Q: The site features a phenylalanine with an aspartate right beside it. Which protein is this, and what faces it?

A: The target is Selenoprotein O from Arachnia propionica, possibly just one domain, and facing it is a 94-residue minibinder. All structures and binding effects here come from computation rather than measurement.

Q: The target sequence is: MSTAMHFPDDIRRILSGAGWSPNRRVDASAWEAVAAAEEWEVVKPARSFLSRFAGLTITWPAPDGSDREVLLGIGRELEDPSRYEEVVGARLTPVGLGFNRHHTFFIGADGAMYGAFDGDLVRWGTDTVAGLTVVLRNGRPVPLAGF

The starting binder, our first incumbent, is: SRIEEIARKAVESADDEEERRRYLEELRREVEKVEDPERRELSIAVFRKARRYIRLYRYKRDPNFPGMPGDKEKLPAKLEEAKEDFEETLEALQ

In silico complex, binder last:
């Protein structure tokens, strides 16, 4: 069991700027209620992620200097995970939006972070630390389907 | 049919957040009532394709697009495909 999430210093600064800290804990019940209403399963790694990150808007600079953001939490406008679960081989929970709210982020039962835009599916990282690090460093995800 | 009527209303209400949400919720409830396996599968498909079509329609009208690099260039074709898929699935349900 991980006792703490260890982000690189540059990522920790971005997260701290959004109000995150290693000890942040939030009641995720409102977001989980939205998932229940949508009949989306909340997998255990996603519940852990939501308890630490739900409700945050994280802003960081794109390579061209413009602002990028992710909004973390479960809302009805997130993309349904069902079409992607067969490709991934795991249940997925939608947990946020990014890239001008057009890209849905998922956390899998396998603990990995994924994302999608209408059939274009990627893996951001093998766990949430790795995934957020790639996202916030403007890195490239691994394409899985739709390309 | 009632599913077709609600699905078209959801699509027609794509720009009205409150109405769109209401019709999509109503559509989901009507789909859940379908007992015949073949009709239920088609009804679920109608629901999913309506949501996809609505999402892409709204993305196209978003004045602050883009999403990730390359998304903007793909959007017209994806939207046309989503519209065709929705209409074909409604026809199959009839």
């Amino acid at each position: 069991m991980s006792t703490a999430m260890h982000f690189p210093d540059d990522i920790r600064r971005i997260l701290s700027g959004a109000g995150w800290s290693p000890n942040r804990r939030v009641d995720a019940s409102a977001w989980e209620a939205v998932a229940a209403a949508e009949e989306w399963e909340v997998v255990k790694p996603a519940r852990s992620f939501l308890s630490r990150f739900a409700g945050l808007t994280i802003t960081w600079p794109a390579p061209d200097g413009s602002d990028r953001e992710v909004l973390l939490g479960i809302g009805r406008e997130l993309e349904d995970p069902s079409r992607y679960e067969e490709v991934v081989g795991a249940r997925l929970t939608p947990v946020g939006l990014g890239f001008n709210r057009h890209h849905t982020f998922f956390i899998g039962a396998d603990g990995a972070m994924y994302g999608a835009f209408d059939g274009d599916l990627v893996r951001w990282g093998t766990d949430t630390v790795a995934g957020l690090t790639v996202v916030l460093r403007n890195g490239r995800p691994v394409p899985l389907a739709g390309f | 049919s009632r599913i077709e009527e609600i699905a078209r209303k959801a699509v027609e209400s794509a720009d009205d957040e409150e109405e769109r949400r209401r019709y999509l919720e109503e559509l989901r409830r009507e789909v859940e009532k379908v007992e015949d396996p073949e009709r239920r599968e088609l009804s679920i498909a109608v629901f999913r394709k309506a949501r996809r079509y609505i999402r892409l329609y709204r993305y196209k009208r978003d004045p602050n697009f883009p999403g990730m690099p390359g998304d903007k260039e793909k959007l017209p074709a994806k939207l046309e495909e989503a519209k065709e898929d929705f209409e074909e699935t409604l026809e199959a349900l009839q």

Every replacement is in the binder. What is the expected binding outcome of p.Asp71Thr?

A: Probably unchanged binding, so the incumbent stays. This loop aspartate touches target Phe117 and lies near the like-charged Asp120. Threonine keeps the ring contact and removes the charge, to no evident benefit.

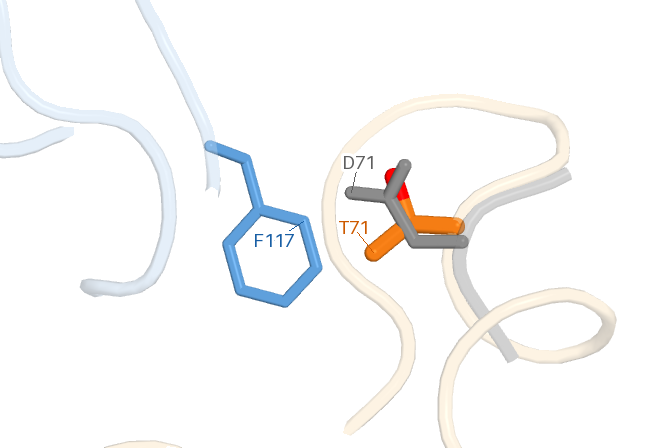
The p.Asp71Thr replacement beside target Phe117, with the old side chain gray, the new one orange and target residues blue. Dashes in these pictures mark polar contacts in a single prediction; only those that persist from model to model count as bonds in the text.

Q: Does p.Lys78Trp give the target a stronger partner?

A: No, a far weaker one is predicted, with no reliable pose. Lys78, in helix 4, rests against target Phe117 and Asp118, hydrogen-bonds to the Asp118 backbone and forms salt bridges with Asp118 and Asp120. A bulky, neutral ring presumably cannot satisfy those acids.

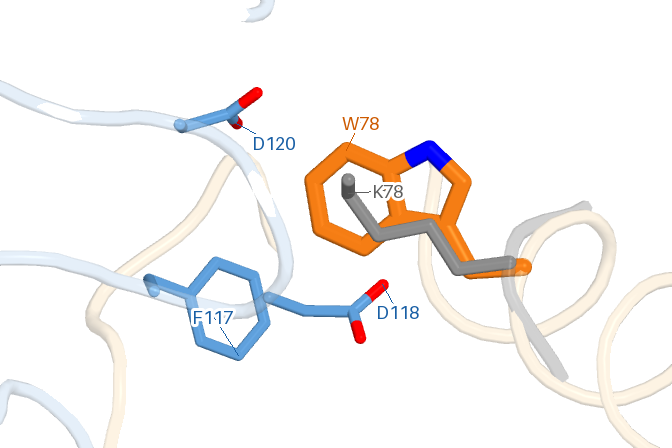
The p.Lys78Trp variant laid onto the earlier pose, with target Phe117, Asp118 and Asp120.

Q: If the incumbent acquires p.Leu56Tyr, which way does binding move?

A: Sharply downward, most likely, and the pose becomes uncertain. Leu56, in helix 3, nestles against target Phe117 and Asp118, where tyrosine may be too large or too polar.

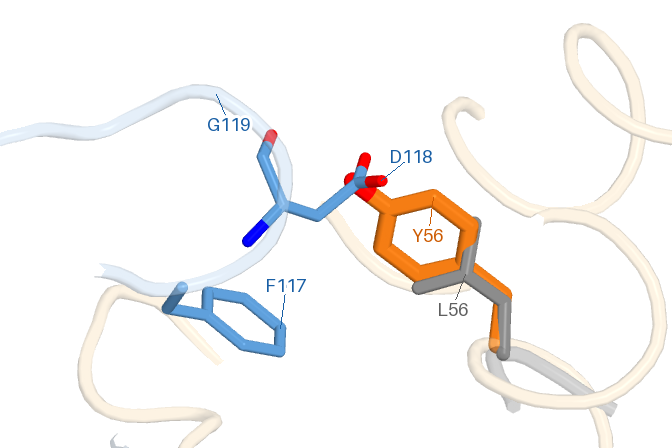
The p.Leu56Tyr variant on the earlier pose, with target Phe117, Asp118 and Gly119.

Q: What is expected from p.Arg58Tyr?

A: Probably much diminished binding, without a dependable pose. Arg58, also in helix 3, has no consistent target contact in the incumbent, so the contacts leave this unexplained.

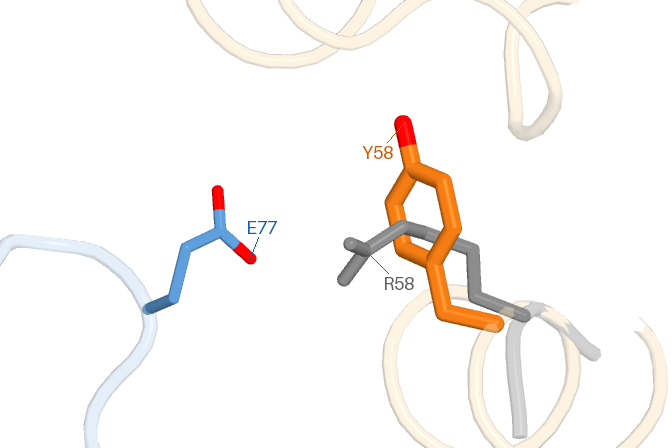
The p.Arg58Tyr variant on the earlier pose, near target Glu77.

Q: Does p.Lys78Glu make a stronger partner?

A: No, a far weaker one in the prediction, with no settled pose. Glutamate would put negative charge beside target Asp118 and Asp120. Since neutral tryptophan also fares badly, losing the lysine's salt bridges may be the shared cause.

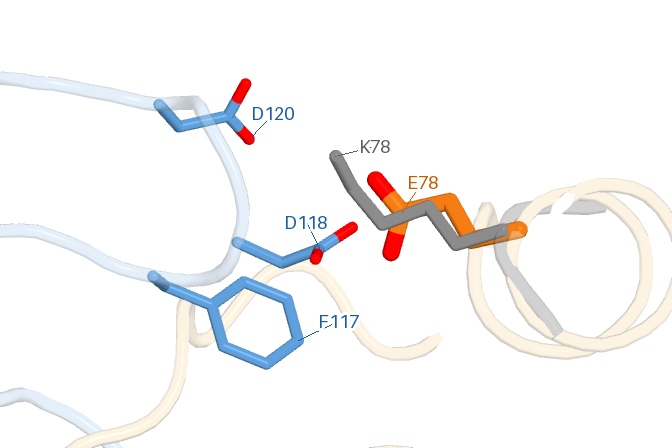
The p.Lys78Glu variant on the earlier pose, with target Phe117, Asp118 and Asp120.

Q: Which direction does binding take with p.Arg52Ser?

A: Steeply downward, most likely, with no trustworthy pose. Arg52, in helix 3, pairs with target Asp118 while lying near the like-charged Arg83. Serine removes both interactions, which suggests that the salt bridge outweighs the repulsion.

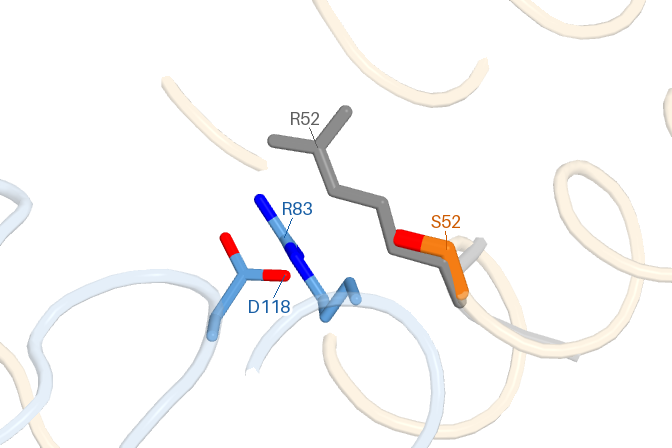
The p.Arg52Ser variant on the earlier pose, with target Arg83 and Asp118.

Q: What outcome is expected for p.Arg48Leu?

A: Probably greatly diminished binding, and no pose stands out. Arg48, in helix 3, only grazes target Ser82, too little to explain the drop. Its positive charge may matter near this acidic surface.

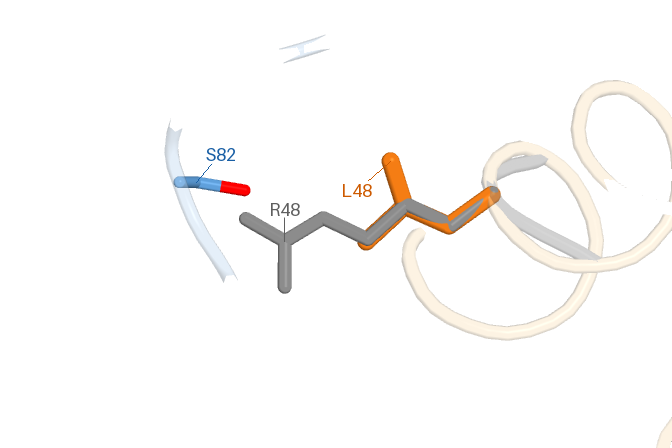
The p.Arg48Leu variant on the earlier pose, near target Ser82.

Q: Does the target gain a stronger partner with p.Arg51Phe?

A: No, a weaker one is predicted. Arg51, in helix 3, forms a salt bridge with target Glu38 and a hydrogen bond to the Arg76 backbone. Phenylalanine instead leans on target Glu77 and Leu97, and the pose shifts. Binder Arg48 takes over the backbone bond, but binder Lys74 loses its salt bridge to target Asp120. The new packing apparently cannot repay the lost charge pairs.

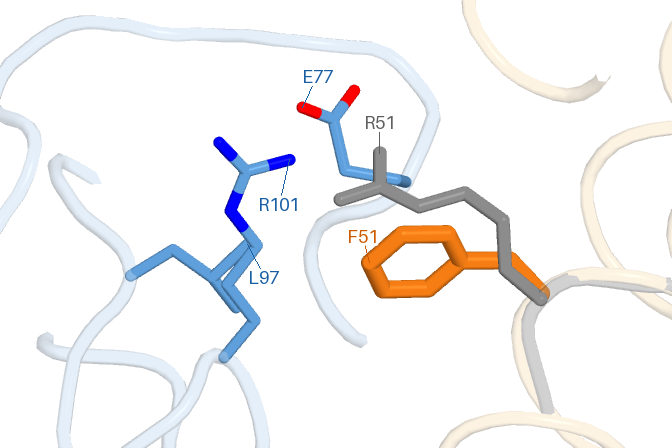
The p.Arg51Phe replacement, with the old binder laid onto the new pose, near target Glu77, Leu97 and Arg101.

Q: With p.Arg28Gly, where does binding go?

A: Probably nowhere, and the incumbent remains. Arg28, in helix 2, merely brushes target Ala37, and glycine makes no lasting contact. Binder Arg48 gains a hydrogen bond to the target's Glu38 backbone while binder Arg55 leaves target Glu79, so small changes may cancel.

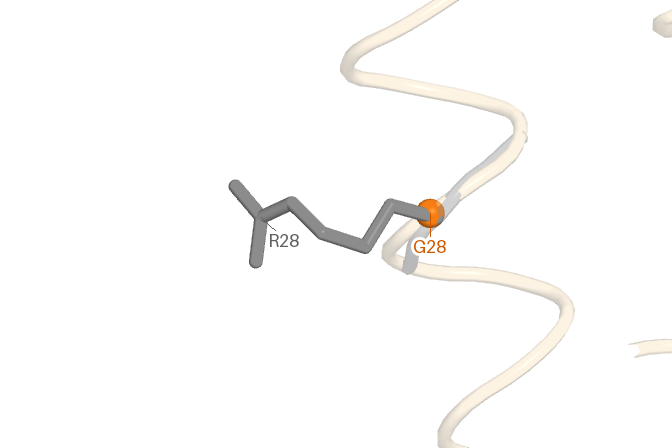
The p.Arg28Gly replacement, with the old binder laid onto the new pose and no target residue close enough to draw.

Q: What is the expected effect of p.Arg21Leu?

A: Probably improved binding, and this design becomes the incumbent. Neither side chain at this helix 2 position touches the target consistently, though binder Lys74 now also rests against target Asp120. Removing a positive charge in the vicinity of target Arg76 might help, but the contacts offer no firm explanation.

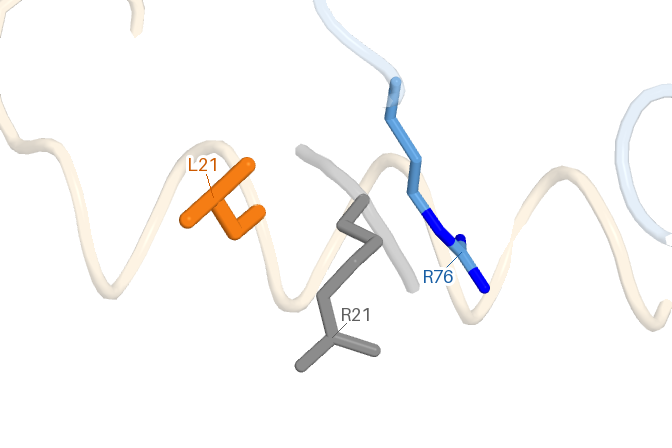
The p.Arg21Leu replacement near target Arg76.

Q: Does p.Met68Pro make a stronger partner than this incumbent?

A: No, the predicted partner is far weaker and has no reliable pose. Met68 reaches from a loop to target Phe99, His103, Trp124 and Pro141. Short, rigid proline probably cannot cover that largely aromatic patch, and may reshape the loop.

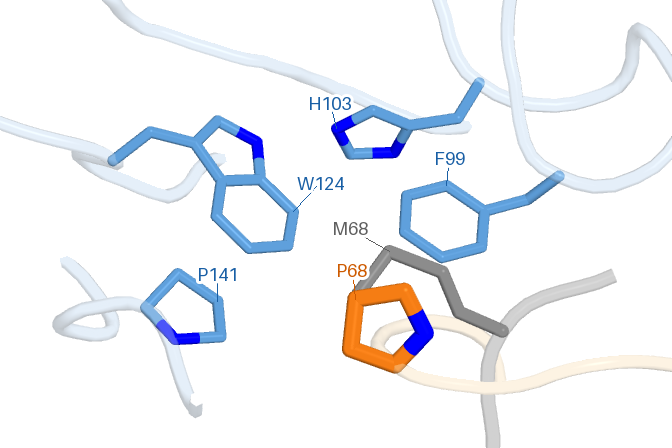
The p.Met68Pro replacement with target Phe99, His103, Trp124 and Pro141.

Q: Which way does p.Leu56Lys move binding?

A: Far downward, most likely, leaving the pose unresolved. Lysine might seem suited to target Asp118, but the leucine also lies against Phe117. Together with the tyrosine result, this suggests a need for a compact, nonpolar side chain.

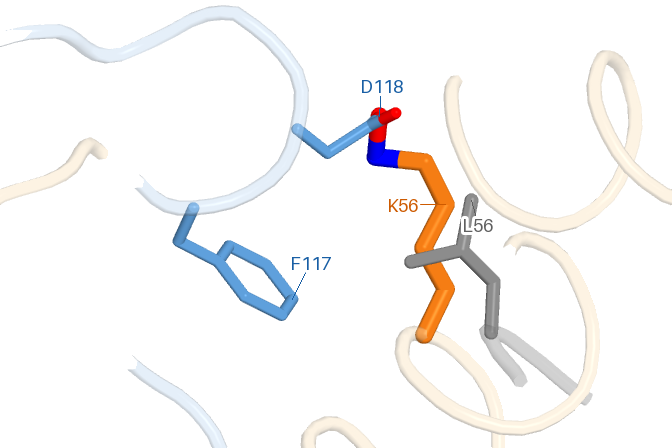
The p.Leu56Lys replacement with target Phe117 and Asp118.

Q: What is expected of p.Lys78Glu now that Leu21 is present?

A: Probably much diminished binding again, with no convincing pose. Lys78 still bridges target Asp118 and Asp120, so the same charge mismatch presumably applies.

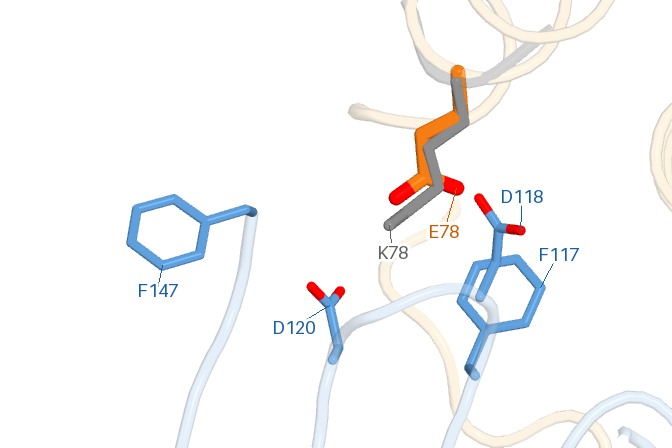
The p.Lys78Glu variant on the earlier pose, with target Phe117, Asp118, Asp120 and Phe147.

Q: Is the binder a stronger partner with p.Phe65Leu?

A: No, it is predicted to be far weaker, with an uncertain pose. This loop phenylalanine meets target His102 and Phe117. Leucine remains hydrophobic but lacks the flat aromatic face that those rings may favor.

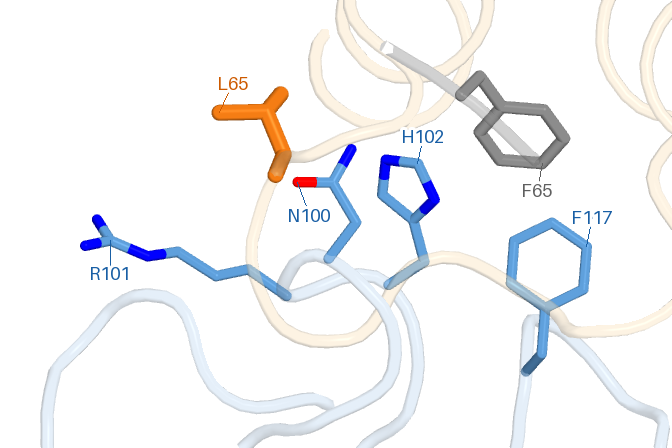
The p.Phe65Leu variant on the earlier pose, with target Asn100, Arg101, His102 and Phe117.

Q: If the incumbent acquires p.Tyr59Ala, where does binding head?

A: Sharply upward, most likely, making this the new incumbent. Tyr59, in helix 3, hydrogen-bonds to the target's Arg101 backbone and contacts His102 and Phe117. Alanine keeps just the Phe117 contact, and the pose shifts. Binder Leu21, Arg55 and Pro69 now reach target Glu77, Phe117 and His103, respectively. Binder Arg52 moves away from the like-charged target Arg83, although binder Met68 and Asp71 lose touch with target Trp124 and Phe117. The tyrosine's bulk may have been preventing a better overall fit.

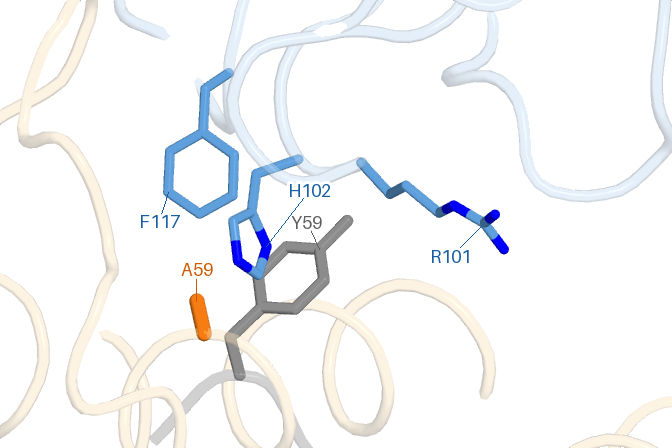
The p.Tyr59Ala replacement with target Arg101, His102 and Phe117.

Q: What binding outcome is expected from p.Arg22Ala?

A: Probably improved binding, so it is carried forward. Neither residue at this helix 2 position maintains a target contact. Alanine favors helices and could steady this one, but the contacts do not account for the gain.

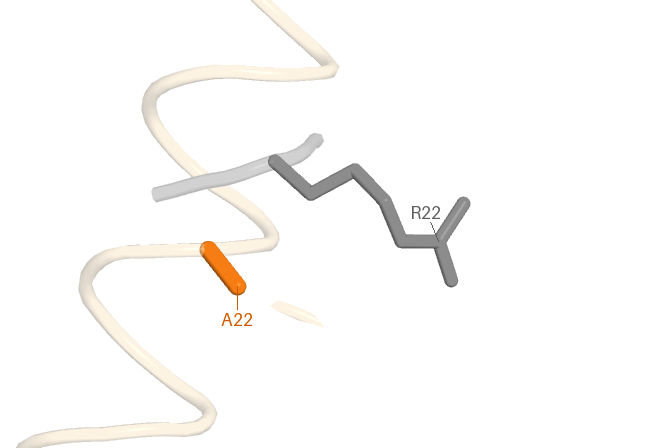
The p.Arg22Ala replacement, with no target residue close enough to draw.

Q: With Leu21, Ala22 and Ala59 in place, does p.Met68Pro give a stronger partner?

A: No, a weaker one is predicted, though the drop is smaller than before. Met68 now contacts target Phe99, His102, His103 and Phe117, and proline holds none of them. Binder Phe65 and Pro66 pick up target Phe117 and Phe99, perhaps compensating in part, while binder Arg48 and Arg55 lose hydrogen bonds to the target's backbone.

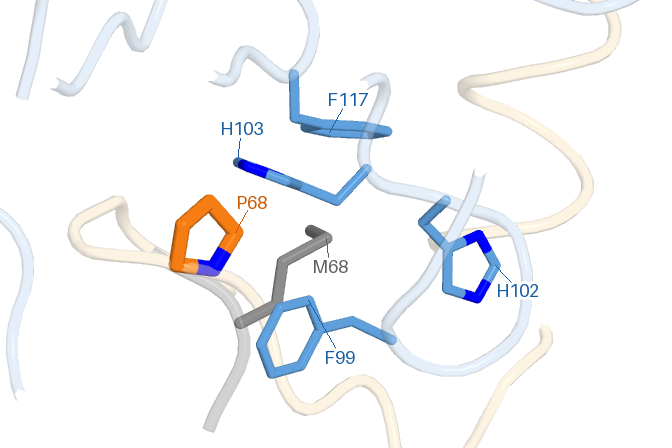
The p.Met68Pro replacement with target Phe99, His102, His103 and Phe117.

Q: Which design comes out best overall?

A: The one carrying p.Arg21Leu + p.Arg22Ala + p.Tyr59Ala. It is predicted to bind far better than the start, with a confidently modelled interface. Its sequence is: SRIEEIARKAVESADDEEERLAYLEELRREVEKVEDPERRELSIAVFRKARRYIRLYRAKRDPNFPGMPGDKEKLPAKLEEAKEDFEETLEALQ

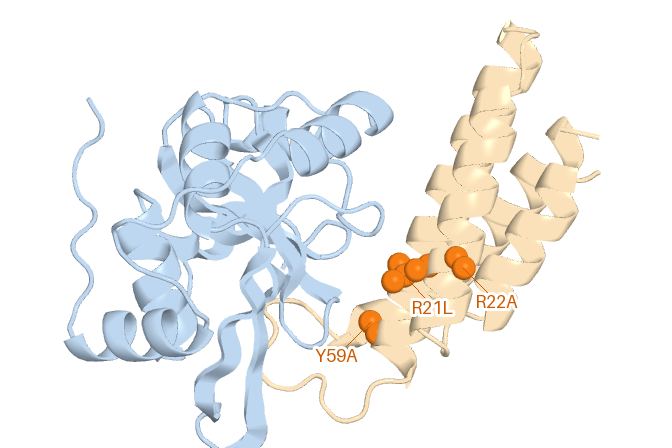
The whole final complex, with the target pale blue, the binder pale orange and side chains that differ from the start as orange spheres.

Q: What does this target want from a binder?

A: The predictions favor a close fit around target Phe117, with compact, nonpolar leucine at binder position 56 and small alanine at 59. In the binder's loop, they favor aromatic Phe65 against target His102 and long, flexible Met68 across target Phe99, His102, His103 and Phe117.

Around that core, they favor positive side chains facing the target's acids: Lys78 for Asp118 and Asp120, Arg52 for Asp118, and Arg51 for Glu38 and Asp80. Binder Arg48 and Arg58 also appear worth keeping, and both hydrogen-bond to the target's backbone in the final model. Leucine at 21 and alanine at 22 are preferred to arginine for less clear reasons, while 28 and 71 tolerate the replacements tried.

The predictions argue against removing the positive charge at binder positions 48, 51, 52, 58 or 78, and against tyrosine or lysine at 56, tyrosine at 59, leucine at 65 and proline at 68.